# Mutating a minibinder against a bacterial ArsR-type protein

The starting design is a 70-residue helical minibinder that lays its first helix across the target, a bacterial HTH arsR-type domain-containing protein.

Starting design: SNYNLEDYEGLMEELFDLMNDKGWDSGSLSPEELEEIVQYAYEYLMENHPGMSEEEAMDVAIAVVEFMVQ

Target sequence: MANDTFSALADPTRRGILELLAGNPELSATQIYERFDVSPQAISQHLKILRETQLVRVEKRAQQRIYSLNIDPVKELEHWAQAIRQQWDGRLNAMDRVLAEEMAKRKANQANHENKGE

Near the start of helix 1, binder E9 hydrogen-bonds to target S28 and T30 and to the backbone of target A29, T30 and R65. Binder E6 and D7 add hydrogen bonds nearby, and binder E13 forms salt bridges with target R51 and R65. Binder M12, F16 and F67 gather around target Y33, with F16 also reaching target P40, Q41 and S44. Farther along, binder N20, W24 and S26 all hydrogen-bond to target Q41.

The structures are predicted, and each binding outcome is computed from their interfaces rather than measured. Every mutant is compared with the parent sequence, meaning the best design up to that point. Mutations, and any residues not marked as the target's, belong to the binder.

## 1. L5F+H49Y

With L5F+H49Y, predicted binding improves. Position 5, in helix 1, only grazes target T30 as either leucine or phenylalanine. Loop residue 49 rests against target Q63 before and after, while F67 loses its contact with target P40. The larger aromatic side chains may cover the edge of the interface better, but the contacts offer no clear explanation. Both mutations enter the parent sequence.

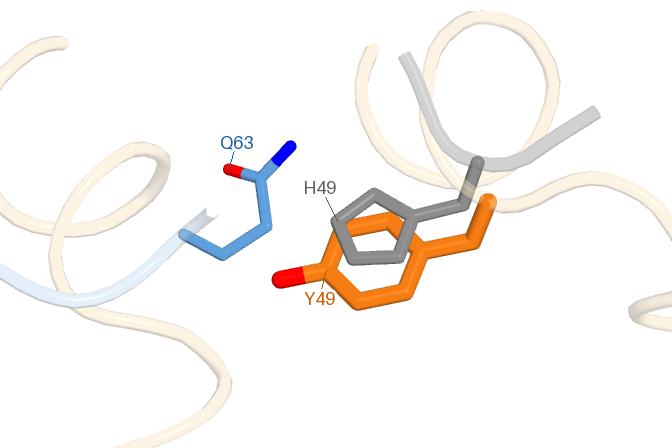
H49Y beside target Q63, with the old side chain in gray, the new one in orange and the target residue in blue. Only one of the repeated predictions is pictured each time, with dashes for its possible hydrogen bonds; a bond that most other predictions lack is treated as absent in the text.

## 2. E9R+Y44T

Basically, E9R+Y44T pushes predicted binding sharply downward. The mutant has no reliable placement on the target. In the parent sequence, E9 hydrogen-bonds to several target backbone groups, and Y44 in helix 2 starts out hydrogen-bonded to target Q63. A long, positive arginine probably suits the carboxylate's site poorly, although shortening residue 44 may also contribute. Neither mutation is kept.

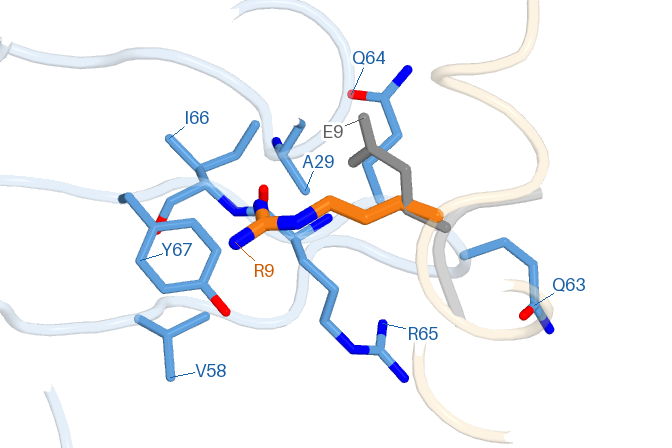
E9R laid onto the earlier design's pose, with target A29, V58, Q63, Q64, R65, I66 and Y67.

## 3. E14D+N20D

The E14D+N20D mutant is predicted to bind the target better. Both positions lie in helix 1, where residue 14 makes no lasting target contact in either form. N20 hydrogen-bonds to target Q41 and Q45, whereas D20 holds only the latter in this model. The contacts therefore do not explain the gain, and neither mutation can take sole credit. Both are carried forward.

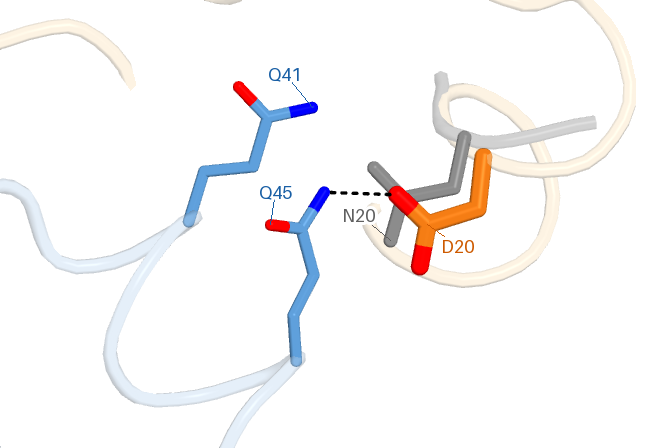
N20D with target Q41 and Q45.

## 4. G10D+F67Y

With G10D+F67Y, modelled binding weakens. D10 keeps glycine's backbone hydrogen bond to target Q63, packs against target Q63 and R65, and forms a salt bridge with that arginine. In helix 3, Y67 stays on target Y33, reaches target T30 and hydrogen-bonds to target E34.

These added contacts do not account for the decline. One possibility is that stripping water from the new polar groups costs more than their interactions return. The parent sequence stays as it is.

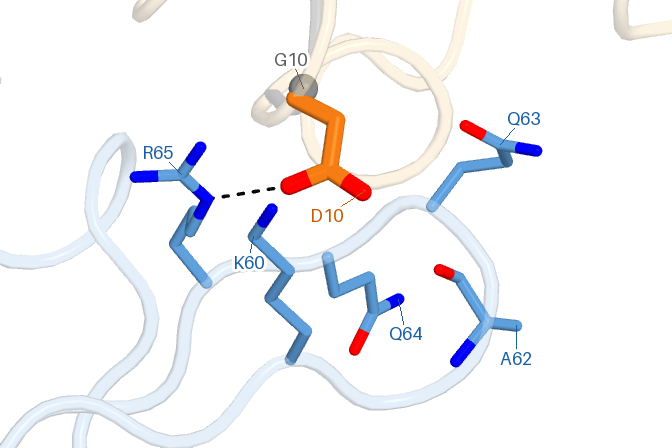
G10D with target K60, A62, Q63, Q64 and R65.

## 5. E6K+E9Y

E6K+E9Y sends predicted binding steeply downward, leaving no dependable model of the complex. In the parent sequence, E6 hydrogen-bonds to target S28 and lies against target Q64, next to the network around E9. The mutant reverses one charge and replaces the other with a bulky ring. Like mutant 2, it removes the acid at position 9, which suggests a shared cause without isolating it. Both mutations are dropped.

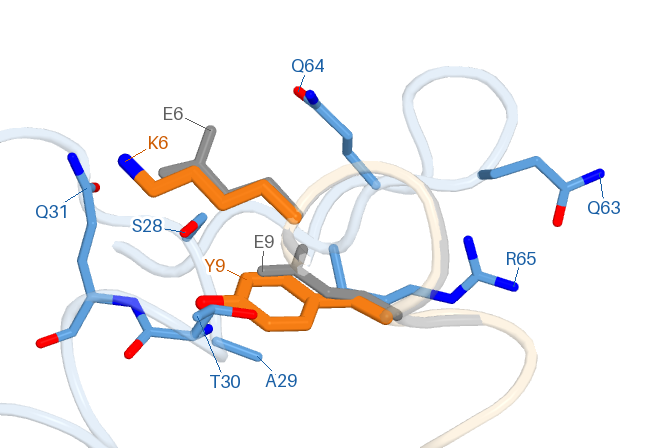
E9Y and E6K laid onto the earlier design's pose, with target S28, A29, T30, Q31, Q63, Q64 and R65.

## 6. F5Y+Q70D

For F5Y+Q70D, the prediction is that it binds the target worse. Residue 5 still only brushes target T30. At the binder's C terminus, Q70 leans on target P40, but D70 makes no persistent contact. A shorter, charged side chain may be a poorer neighbor for the proline ring, though an effect of the new hydroxyl at position 5 cannot be excluded. The pair is not retained.

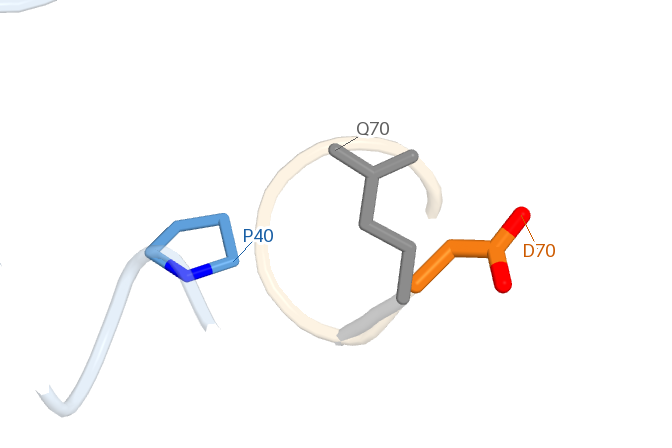
Q70D with target P40.

## 7. E6H+S26H

With E6H+S26H, computed binding weakens greatly, and the binder's position becomes uncertain. The mutations affect both ends of the interface: E6 normally contacts target S28 and Q64, while loop residue S26 hydrogen-bonds to target Q41 through both backbone and side chain. A histidine ring may not fit where the small serine sits, but the two effects cannot be separated. Neither mutation is carried forward.

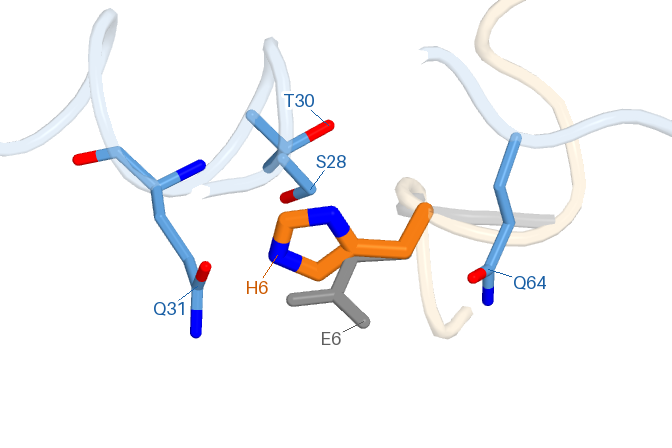
E6H laid onto the earlier design's pose, with target S28, T30, Q31 and Q64.

## 8. E13Q+Q70N

Basically, E13Q+Q70N pushes expected binding downward. In helix 1, the salt bridge from E13 to target R65 becomes a hydrogen bond from neutral Q13. N70 loses the contact with target P40, just as D70 does. Giving up a negative charge beside a basic patch and shortening the terminal side chain are both plausible costs. The parent sequence keeps E13 and Q70.

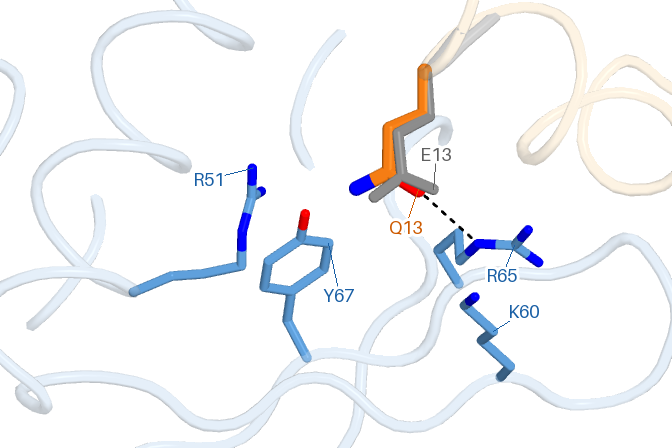
E13Q with target R51, K60, R65 and Y67.

## 9. E9K+M19Q

The E9K+M19Q mutant is predicted to bind far worse and cannot be placed with confidence. M19, in helix 1, has only a glancing contact with target Q41, so suspicion falls mainly on position 9. Lysine's amine cannot accept hydrogen bonds as a carboxylate does, and it would bring positive charge close to target R65. Both mutations are discarded.

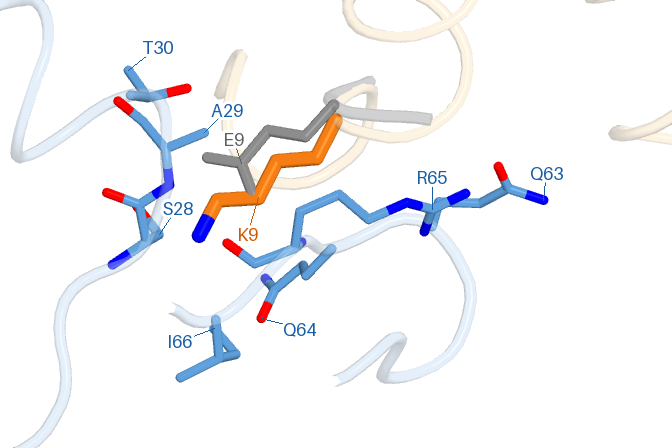
E9K laid onto the earlier design's pose, with target S28, A29, T30, Q63, Q64, R65 and I66.

## 10. E9D

With E9D, predicted binding improves. Aspartate keeps the hydrogen bonds to the backbone of target A29, T30 and R65 and to the side chain of target T30, while giving up contact with target S28. Elsewhere, D7 regains a hydrogen bond to target Q64, and F67 gains packing against target E34.

Because this is a single mutation, the gain belongs to it. The same charge on a side chain one methylene shorter may let helix 1 settle more favorably against the target. D9 joins the parent sequence.

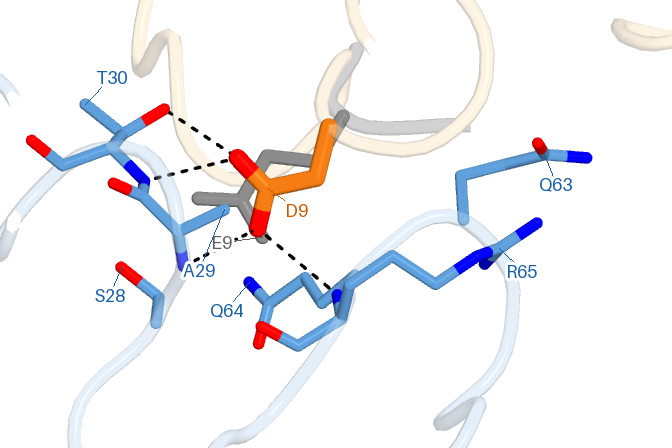
E9D with target S28, A29, T30, Q63, Q64 and R65.

## 11. D9E+W24Y

D9E+W24Y moves modelled binding downward. Glutamate recovers the contact with target S28, but the hydrogen bonds from the F5 backbone to target T30 and from D7 to target Q64 disappear. Loop residue 24 bonds to target Q41 through its backbone with either ring. Since D9E undoes the gain of mutant 10, the longer acid is the likelier cause. The parent sequence retains D9 and W24.

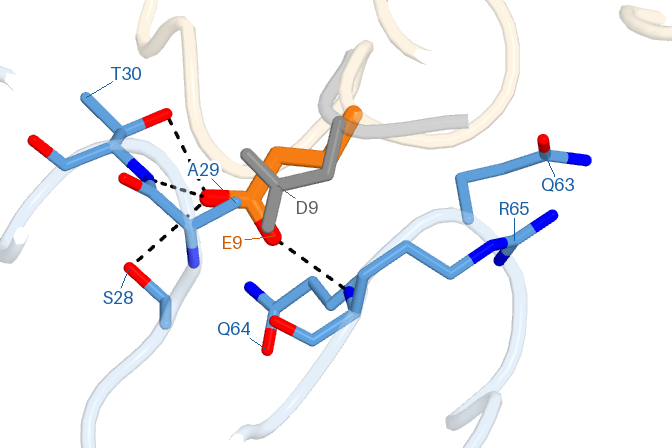
D9E with target S28, A29, T30, Q63, Q64 and R65.

## 12. D25N

The D25N mutant is expected to bind the target about the same. This loop residue makes only marginal contact with target Q41 as either an acid or an amide. Its neighbors W24 and S26 supply the loop's hydrogen bonds to that glutamine, so the charge at position 25 appears to matter little. The mutation is not adopted.

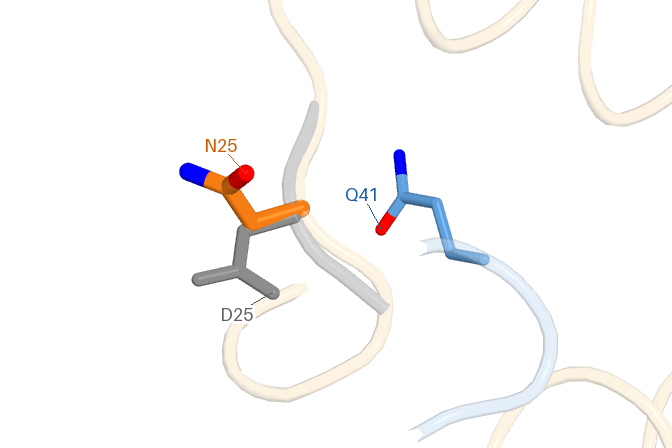
D25N with target Q41.

## 13. E6S+Y49R

With E6S+Y49R, predicted binding holds steady. S6 keeps the hydrogen bond to target S28 and the packing against target Q64, but lacks glutamate's contacts with target T30 and Q31. R49 still lies against target Q63 and adds a hydrogen bond to it. Meanwhile, F67 reaches target T30, and D9 loses its backbone bond to target Q63.

Gains and losses may cancel, or both positions may simply be tolerant. The parent sequence is unchanged.

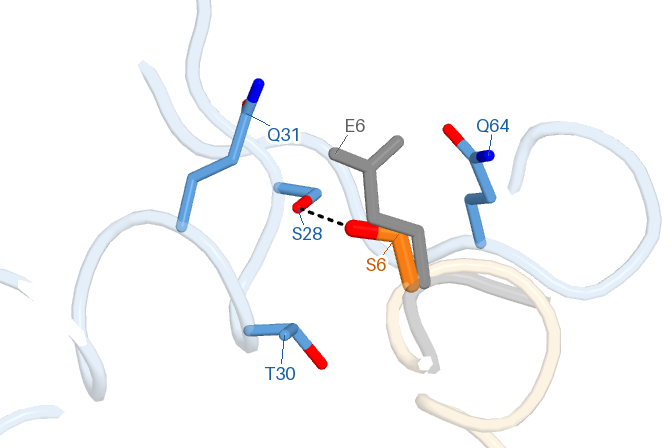
E6S with target S28, T30, Q31 and Q64.

## 14. D9F+G10S

Basically, D9F+G10S drives computed binding far downward, and no trustworthy arrangement of the complex emerges. Phenylalanine's side chain cannot replace the hydrogen bonds from D9 to target A29, T30 and R65, and it needs much more room. Serine could in principle preserve the backbone bond from G10 to target Q63, making D9F the stronger suspect. Neither mutation is kept.

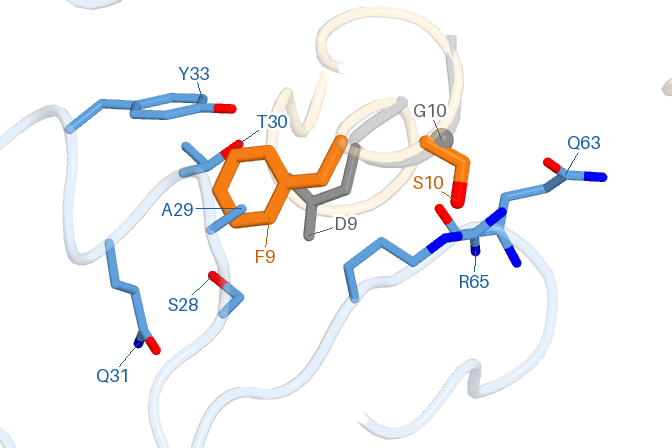
D9F and G10S laid onto the earlier design's pose, with target S28, A29, T30, Q31, Y33, Q63 and R65.

## 15. D9F+M19L

For D9F+M19L, the prediction is much worse binding, again without a reliable placement. M19L is a conservative change at a position that scarcely reaches target Q41. D9F now accompanies a large loss with two different partners, which strengthens the inference that a nonpolar ring cannot stand in for the carboxylate. The pair is set aside.

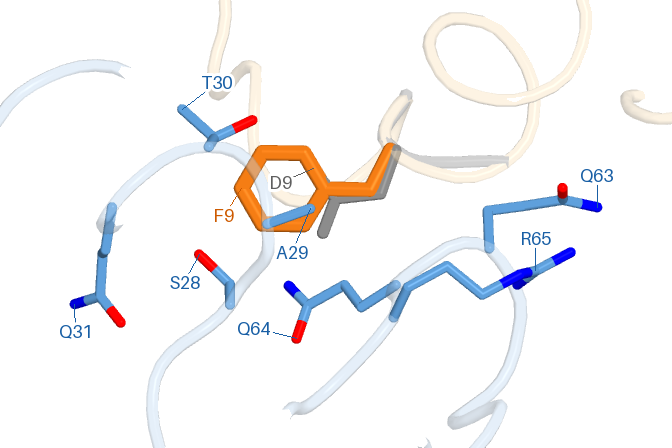
D9F laid onto the earlier design's pose, with target S28, A29, T30, Q31, Q63, Q64 and R65.

## 16. D9H

With D9H, modelled binding weakens drastically, and the binder has no well-defined position on the target. Here the change at position 9 is sufficient by itself. Histidine can form hydrogen bonds, so polarity alone appears inadequate. The backbone of target A29, T30 and R65 probably favors a compact, negative group with two accepting oxygens. D9 stays.

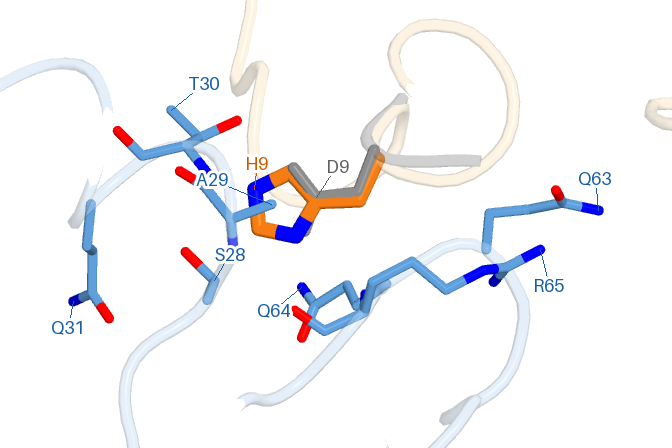
D9H laid onto the earlier design's pose, with target S28, A29, T30, Q31, Q63, Q64 and R65.

## 17. G10L

G10L leaves predicted binding essentially where it is. Leucine preserves the backbone hydrogen bond to target Q63 and adds packing against target K60, Q63 and R65. There is evidently room for a side chain at this point in helix 1, but touching these flexible, polar residues seems to bring little net benefit. The parent sequence keeps G10.

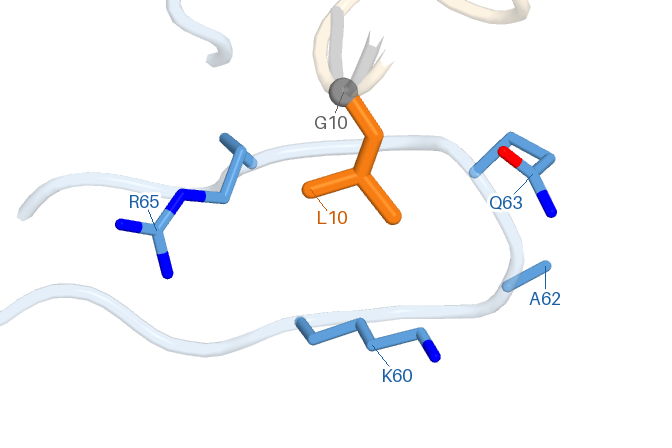
G10L with target K60, A62, Q63 and R65.

## The resulting design

The best design overall is mutant 10, which carries L5F+E9D+E14D+N20D+H49Y relative to the start. Its predicted binding is far better than that of the starting design, and its interface is modelled with confidence.

Final sequence: SNYNFEDYDGLMEDLFDLMDDKGWDSGSLSPEELEEIVQYAYEYLMENYPGMSEEEAMDVAIAVVEFMVQ

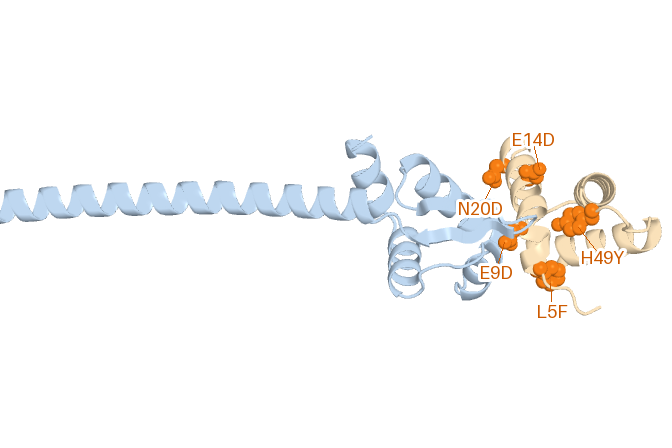
The whole final complex, with the target in pale blue, the binder in pale orange and the side chains that differ from the start as orange spheres.

## What this target wants from a binder

Above all, the predictions favor a carboxylate at binder position 9, facing the backbone of target A29, T30 and R65. Aspartate does better than glutamate. Every mutant with arginine, lysine, tyrosine, phenylalanine or histidine there fares far worse, although only histidine is tested alone.

The rest of helix 1 carries much of the modelled interface. The favored design places acidic E13 against target R51 and R65, and hydrophobic M12 and F16 against target Y33, supported by F67 from helix 3. Positions 12 and 16 are never mutated, so their importance is inferred from contacts. In the final model, D20 hydrogen-bonds to both target Q41 and Q45, and the W24 backbone and small, polar S26 also hold target Q41.

The predictions leave more freedom elsewhere, tolerating G10L, D25N and E6S+Y49R. They disfavor E6H+S26H strongly, along with the smaller setbacks of G10D+F67Y and both pairs that shorten Q70, one of which also neutralizes E13. Extra contacts alone do not reliably improve predicted binding, whereas keeping the acid at position 9 and shortening its reach does.